Client: The target is a nucleotidyltransferase domain-containing protein from Cyanophyceae: MNSSQLKPILQKLKQSLFGLYQDKLEAIILYGSQARGDAKEFSDIDILVILKRQINPYQEIDKTSNIIYEICQEYDVLISRHFISAENFETTNTPFIHNVKKEGIYL

The starting design is a 76-residue minibinder: SPEEEFAFKAFLVFEQLFIVAIFGDEEEAEEAKELLKELAKRPEYREFAEKAAARASRFDDPAAKRKLKELEELIQ

A model of the two together, with the target as the first chain:
Amino acid sequence: MNSSQLKPILQKLKQSLFGLYQDKLEAIILYGSQARGDAKEFSDIDILVILKRQINPYQEIDKTSNIIYEICQEYDVLISRHFISAENFETTNTPFIHNVKKEGIYL
Amino acid sequence: SPEEEFAFKAFLVFEQLFIVAIFGDEEEAEEAKELLKELAKRPEYREFAEKAAARASRFDDPAAKRKLKELEELIQ
Repeated sequence: MNSSQLKPILQKLKQSLFGLYQDKLEAIILYGSQARGDAKEFSDIDILVILKRQINPYQEIDKTSNIIYEICQEYDVLISRHFISAENFETTNTPFIHNVKKEGIYL
Repeated sequence: SPEEEFAFKAFLVFEQLFIVAIFGDEEEAEEAKELLKELAKRPEYREFAEKAAARASRFDDPAAKRKLKELEELIQ
């Protein structure tokens, strides 16, 4: 996916998620192949949603499902979201979090 | 159509369960594994679980690939 196609999708994602979460949303980070610039599939968008408080990821998946579905339908893309608390993002030392910190793009 | 909308939403849910199972902390990942195992047993959901598993192969990280292989065996 080229940047002219990706940018409006990311702006809509950012606008919608900040509208939903407001001051509870710490950051949204694009990761994976779109963040590295080596995406082979135009439709694959991977985001990490960082929330200021401890979270239940299943509640957050449920809470965001309609927003994600509508963006996926509008732009003909697939969006995968993962949730982590700001505390856990700062303190977790897994290879996944290391790669997100190294290669991720803050929205 | 209502059928296409249901199918797409179901696929997105399974996609997210794989994400939690692969990248979540130990407790979150174990819960996602149990949900995937139970849901994939249902014939109406099997296809969505298989499609989501196929897409999870996009994650290059060796630990993610190992976890995906374990998940694929779990939902067989």

What does the site look like?

Consultant: The binder's first helix lies across target Tyr69, Leu78, Arg81 and His82. Its second meets target Pro57 and Tyr58, and its third brings arginines to target Asp44 and Asp46. All structures and binding effects here are computed predictions, with nothing measured.

Client: The first round changes binder Lys9 to Asn and Ile19 to Tyr. What happens?

Consultant: It scores far below the starting design, which remains the parent, our running best. In the first helix, Lys9 rests on target Tyr69 and Ile19 on target His82. The variant has no reliable placement. Tyrosine may be too bulky, but either mutation could be responsible.

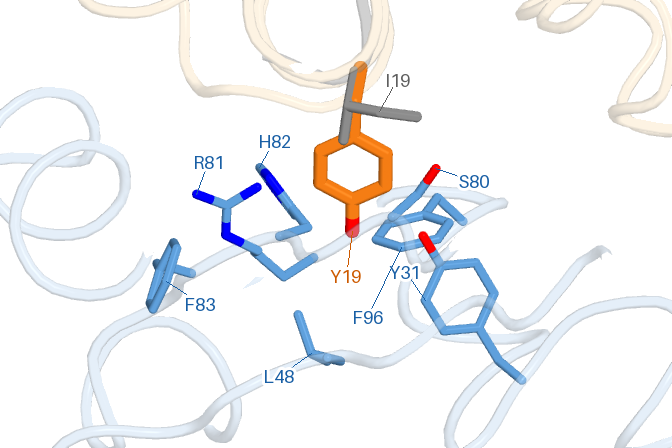
Ile19 to Tyr is overlaid on the parent's pose near target His82 and Phe96, with the old side chain gray, the new orange and the target blue. Dashes in these pictures mark polar contacts in a single prediction; the discussion ignores those that don't recur across predictions.

Client: What about Arg55 to Phe with Arg58 to Gln?

Consultant: That is predicted to weaken binding greatly. These third-helix arginines form salt bridges to target Asp44 and Asp46, respectively. Neutral replacements cannot, which may be why no clear binding mode emerges.

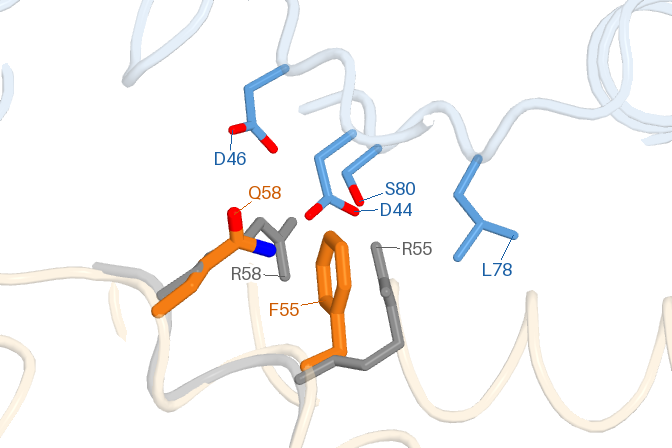
Arg55 to Phe and Arg58 to Gln are overlaid on the parent's pose beside target Asp44 and Asp46.

Client: And Phe8 to Arg with Gln16 to Tyr?

Consultant: This is expected to be a much weaker binder. Phe8 nestles among target Tyr69, Cys72, Gln73 and Leu78, while Gln16, further along the first helix, touches target Ile61 and hydrogen-bonds to the backbone of target Arg81. The variant's placement is uncertain, perhaps because charge enters a largely nonpolar patch and the amide is lost.

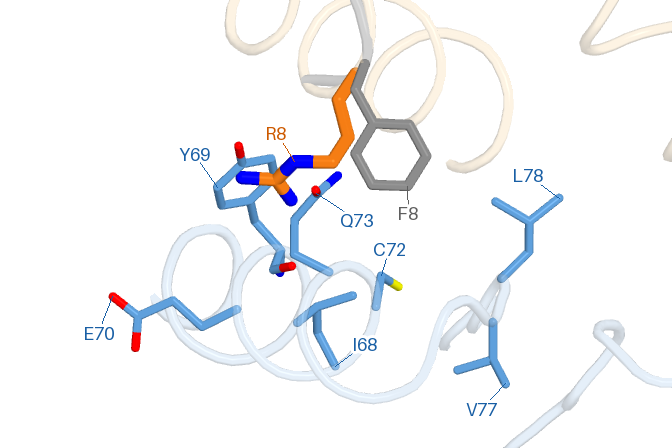
Phe8 to Arg is overlaid on the parent's pose near target Tyr69 and Cys72.

Client: How do Gly24 to Ala and Arg58 to Val fare?

Consultant: They score far below the parent, with no dependable pose. Gly24, in a loop, only grazes target His82, whereas Arg58 pairs with target Asp46 and hydrogen-bonds to target Ser80. Valine can do neither, though alanine might also strain the loop.

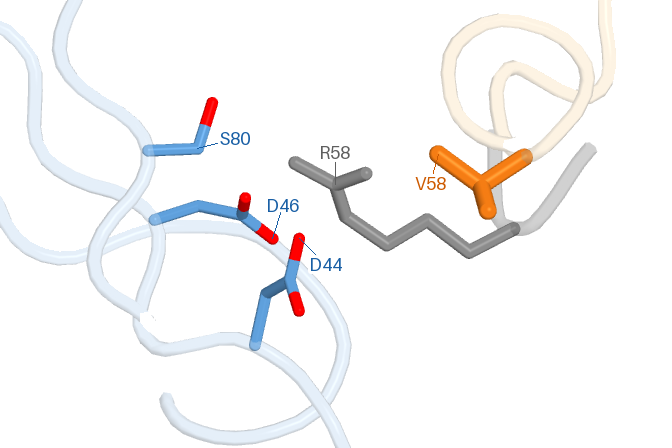
Arg58 to Val is shown with target Asp44, Asp46 and Ser80.

Client: What comes of Phe8 to Thr and Asp60 to Gln?

Consultant: Binding is predicted to weaken sharply, and the new contacts are unresolved. Threonine probably covers less of the patch around target Tyr69, and glutamine cannot keep the salt bridge from the binder's loop residue Asp60 to target Arg36.

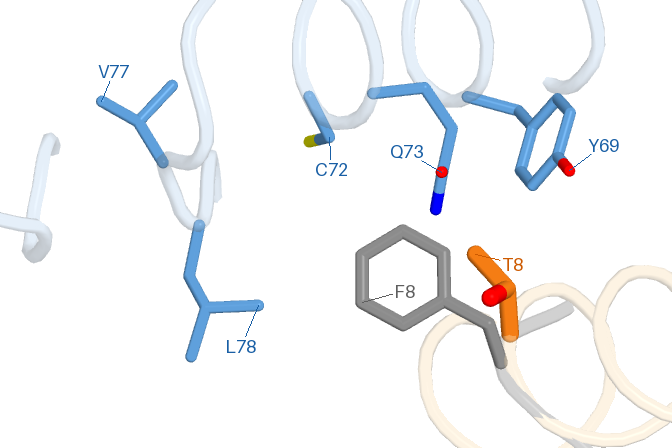
Phe8 to Thr is overlaid on the parent's pose near target Tyr69 and Leu78.

Client: And Phe8 to Leu with Pro43 to Lys?

Consultant: This scores above the parent and replaces it. Leu8 keeps target Tyr69 but loses the ring's other contacts in this model, while binder Leu12 gains target Cys72. Binder position 43, in a loop, has no steady contact before or after. A smaller hydrophobic residue may let the helix settle better, but the credit cannot be divided.

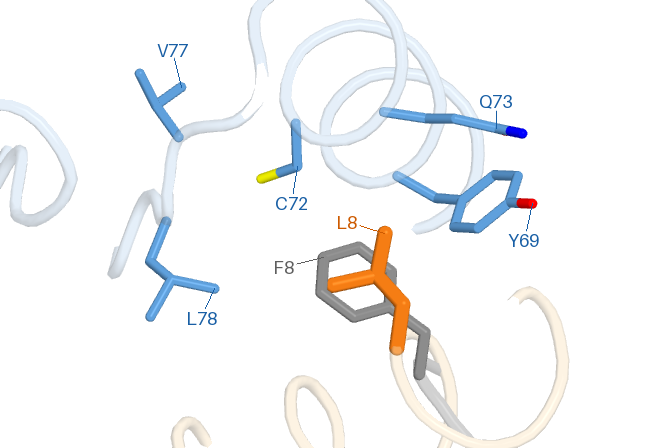
Phe8 to Leu is shown with target Tyr69, Cys72 and Gln73.

Client: On that parent, what do Glu15 to Trp and Gln16 to Asn do?

Consultant: They are predicted to weaken binding severely. In the first helix, Glu15 now just brushes target Ser80, while Gln16 still bonds to the backbone of target Arg81. Tryptophan may crowd the strand and asparagine may fall short of it, but there is no trustworthy pose to check.

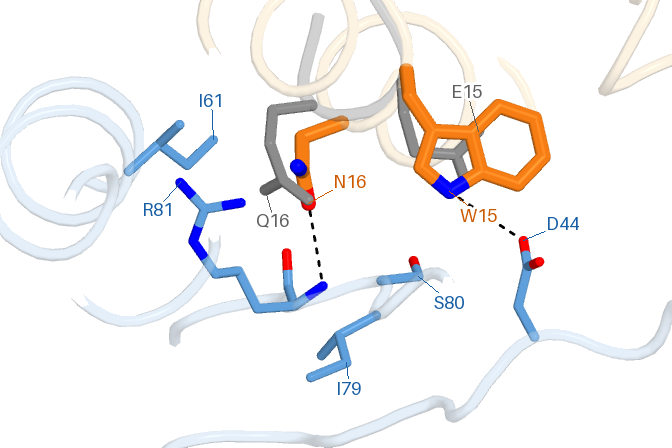
Glu15 to Trp and Gln16 to Asn appear beside target Ser80 and Arg81.

Client: What about Gln16 to Tyr with Ile19 to Thr?

Consultant: The pair scores far below the parent and cannot be placed reliably. Gln16's bond to target Arg81 is probably lost, and the smaller, polar threonine may not reproduce Ile19's packing against target Ser80 and His82.

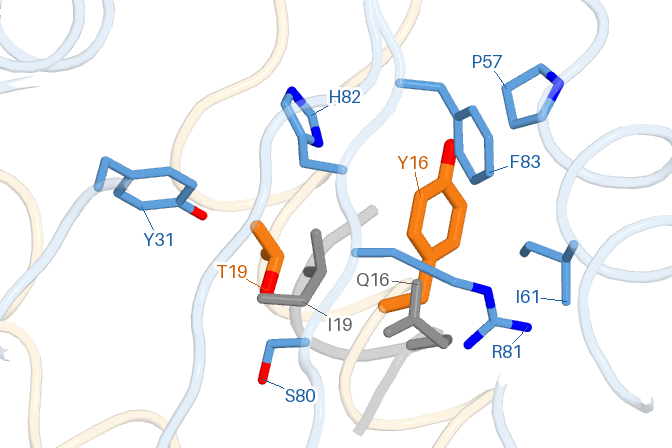
Gln16 to Tyr and Ile19 to Thr appear with target Arg81 and His82.

Client: And Val13 to Leu with Ala63 to Glu?

Consultant: This is expected to be a much stronger binder, and it becomes the parent. Neither position, in the first and fourth helices respectively, touches the target steadily before or after. The contacts do not explain the gain, though an effect on the binder's own fold is possible.

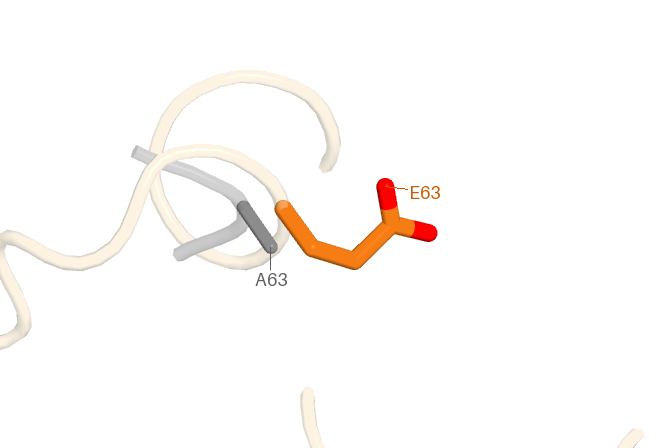
Ala63 to Glu is shown with no target residue close enough to draw.

Client: How does the round with Gln16 to Val and Phe23 to Val go?

Consultant: Predicted binding is far weaker, with no convincing pose. Valine's side chain cannot hydrogen-bond to target Arg81, and it probably cannot span target His82 and Phe96 as Phe23 does from the end of the first helix.

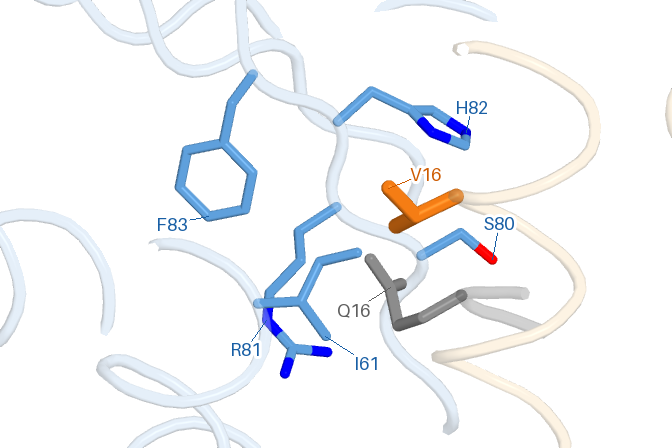
Gln16 to Val is shown near target Ile61 and Arg81.

Client: What of Glu15 to Ile and Glu28 to Ala?

Consultant: They are predicted to strengthen binding, and both carry forward. Where Glu15 only skims target Ser80, Ile15 packs against it and target Leu78, suggesting that a medium-sized nonpolar side chain suits this spot. Ala28, in the second helix, keeps the contact with target Pro57 and the backbone hydrogen bond to target Tyr58. Binder Phe59 also gains target Asp46. Neither mutation is tested alone.

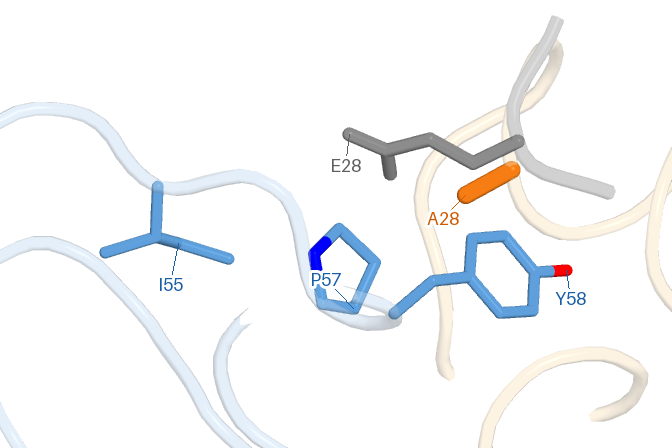
Glu28 to Ala appears beside target Pro57 and Tyr58.

Client: And Gln16 to Tyr with Arg55 to Tyr?

Consultant: That scores far below the new parent. Gln16 now has a further hydrogen bond to target Arg81, and Arg55 pairs with target Asp44 while leaning on target Leu78. Disturbing both polar sites may explain why the variant finds no settled position.

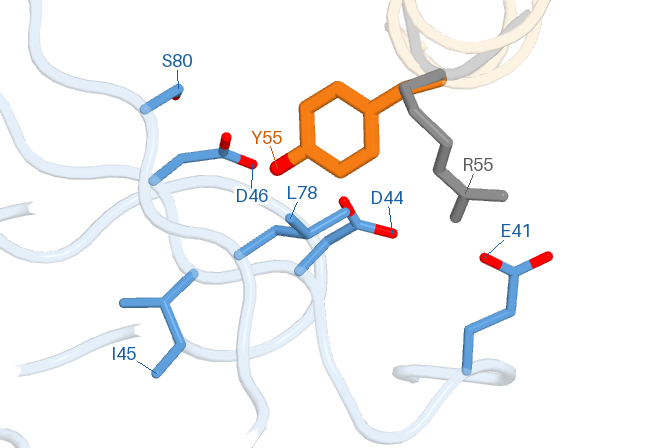
Arg55 to Tyr is overlaid on the parent's pose near target Asp44 and Leu78.

Client: What happens with Lys9 to His and Phe11 to Ile?

Consultant: Predicted binding is essentially unchanged, so the parent stays. In the first helix, His9 still meets target Tyr69, and Ile11 target Leu78. The binder's loop at 59 to 61 picks up target Tyr31, Asn99 and Phe96 but releases target Asp46. Binder Glu5 leaves target Tyr69, and Gln16 loses its additional bond. These shifts may cancel out.

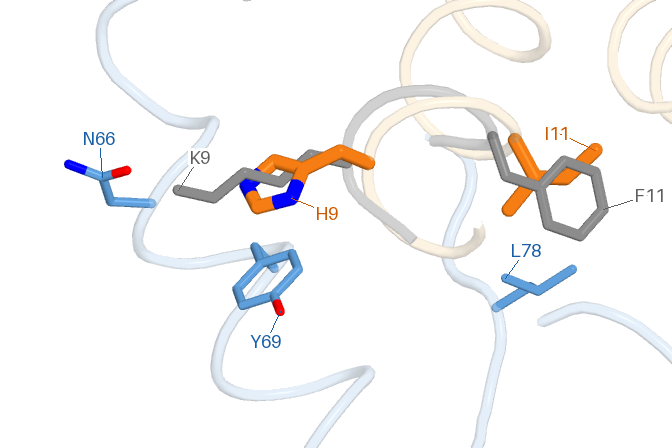
Lys9 to His and Phe11 to Ile appear with target Tyr69 and Leu78.

Client: How about Arg55 to Tyr with Arg58 to Lys?

Consultant: It is expected to be a weaker binder. Tyr55 lies against target Asp44, Leu78 and Ser80 and hydrogen-bonds to target Asp46, but the salt bridge to Asp44 is gone. Lys58 retains only the bridge to Asp46, and binder Ile15, Gln16 and Phe59 also lose contacts. The remaining charge may help preserve the pose.

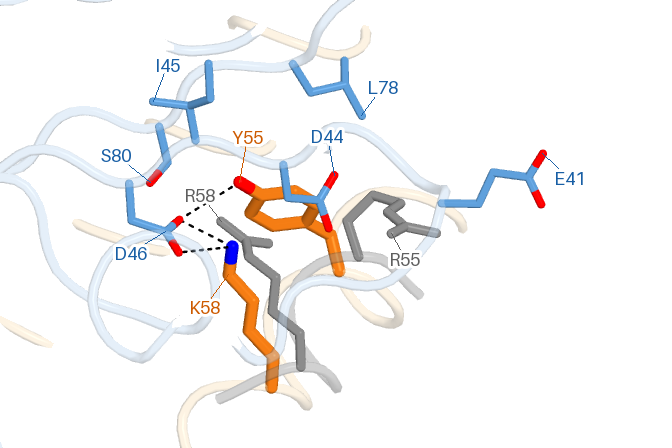
Arg55 to Tyr and Arg58 to Lys are shown with target Asp44 and Asp46.

Client: What do Lys9 to Gln and Glu31 to Trp do?

Consultant: They score about level with the parent and are not kept. Gln9 touches target Tyr69 as lysine does. In the second helix, Trp31 adds target Pro57 to the existing contact with target Tyr58. That may be offset as binder Ala28 and Ala32 lose their backbone bonds to Tyr58, and Leu8 loses target Cys72, which it reaches in this parent.

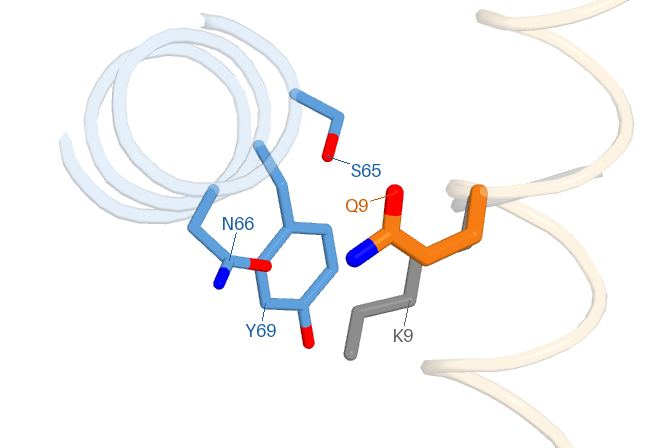
Lys9 to Gln is shown with target Ser65, Asn66 and Tyr69.

Client: And Leu8 to Arg with Phe23 to Arg?

Consultant: A large loss of binding is predicted. Leu8 touches target Tyr69, Cys72 and Gln73, and Phe23 sits against target His82 and Phe96. No credible pose remains, plausibly because burying charge at these sites is costly.

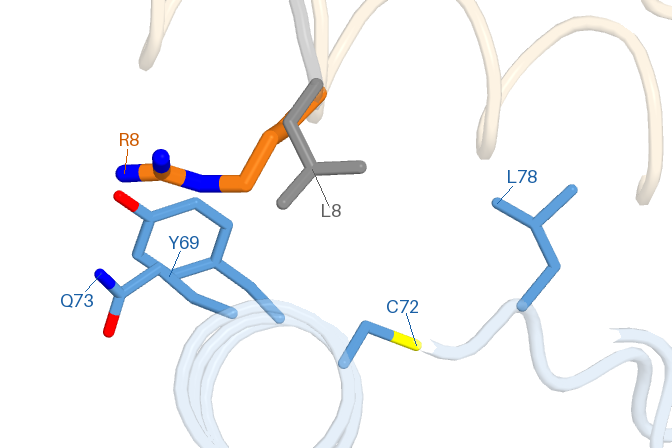
Leu8 to Arg is overlaid on the parent's pose near target Tyr69, Cys72 and Gln73.

Client: What about Arg55 to His with Arg58 to Ala?

Consultant: This scores far below the parent, and its placement is unclear. Histidine is shorter and mostly neutral, and alanine has neither reach nor charge, so the salt bridges to target Asp44 and Asp46 are probably lost.

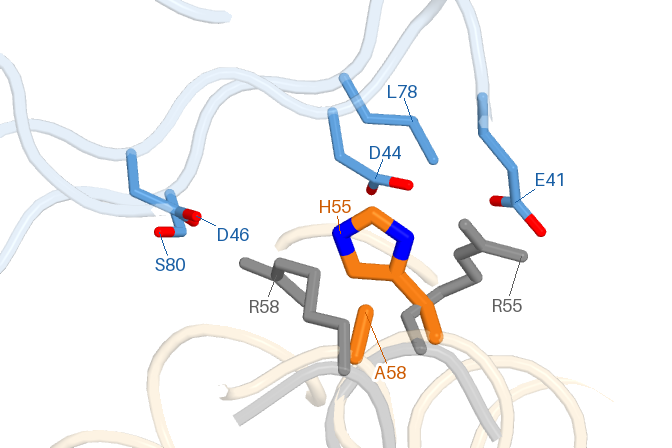
Arg55 to His and Arg58 to Ala are overlaid on the parent's pose beside target Asp44 and Asp46.

Client: How do Ala28 to Leu and Asp60 to Gln fare?

Consultant: They are predicted to weaken binding greatly. Leu28 keeps alanine's contacts and adds packing against target Tyr58. Asp60 only brushes target Arg36 in this parent, and Gln60 has no lasting partner. Such small contact changes do not explain the drop.

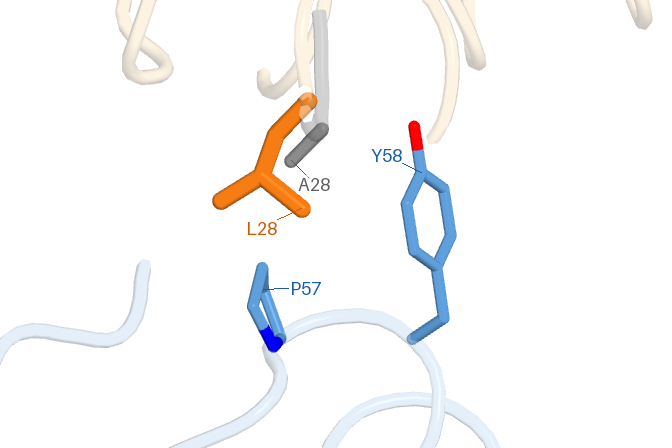
Ala28 to Leu appears beside target Pro57 and Tyr58.

Client: And Gln16 to Asn with Asp61 to Asn?

Consultant: That is expected to be a far weaker binder, with no reliable pose. Binder Asp61, in a loop, only grazes target Pro95 and Phe96. The shorter amide at 16 may fail to reach target Arg81, though the lost charge at 61 could also matter.

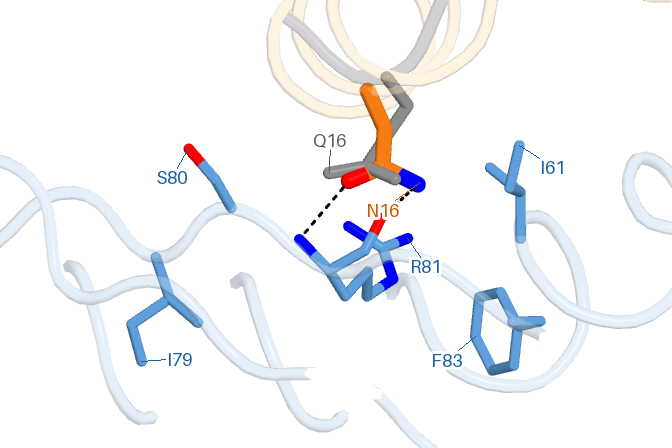
Gln16 to Asn is shown near target Ile61 and Arg81.

Client: Which design is best overall?

Consultant: The current parent, which scores far above the start and has a confidently predicted interface. It carries Phe8 to Leu, Val13 to Leu, Glu15 to Ile, Glu28 to Ala, Pro43 to Lys and Ala63 to Glu: SPEEEFALKAFLLFIQLFIVAIFGDEEAAEEAKELLKELAKRKEYREFAEKAAARASRFDDPEAKRKLKELEELIQ

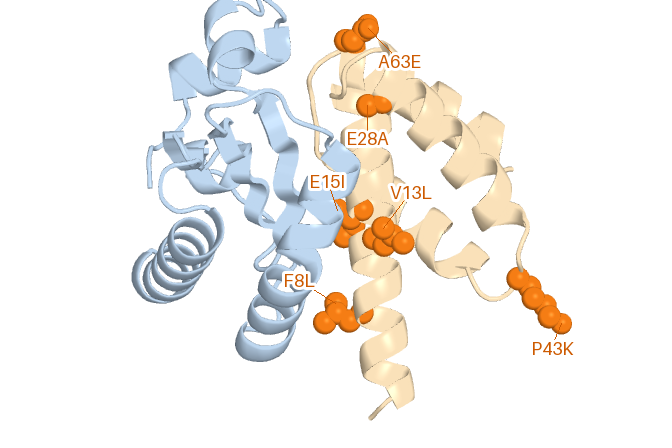
The final complex shows the target pale blue and the binder pale orange, with side chains that differ from the start as orange spheres.

Client: So what does this target want from a binder?

Consultant: The predictions favor a hydrophobic face on the first helix: Leu8 and Leu12 on target Tyr69 and Cys72, Ile15 and Ile19 along the target strand from Leu78 to His82, and Phe23 on target His82 and Phe96. They also favor Gln16 for hydrogen bonds to target Arg81, and Arg55 and Arg58 opposite target Asp44 and Asp46. Binder positions 9, 11 and 31 look more tolerant, and the pairing of Leu13 with Glu63 is favored without steady target contact.

Because mutations come in pairs, each single-position lesson is an inference. The predictions argue against replacing Gln16 or Asp60, removing the positive charge at 55 or 58, placing charged or small side chains at 8 or 23, and putting bulky aromatics at 15 or 19.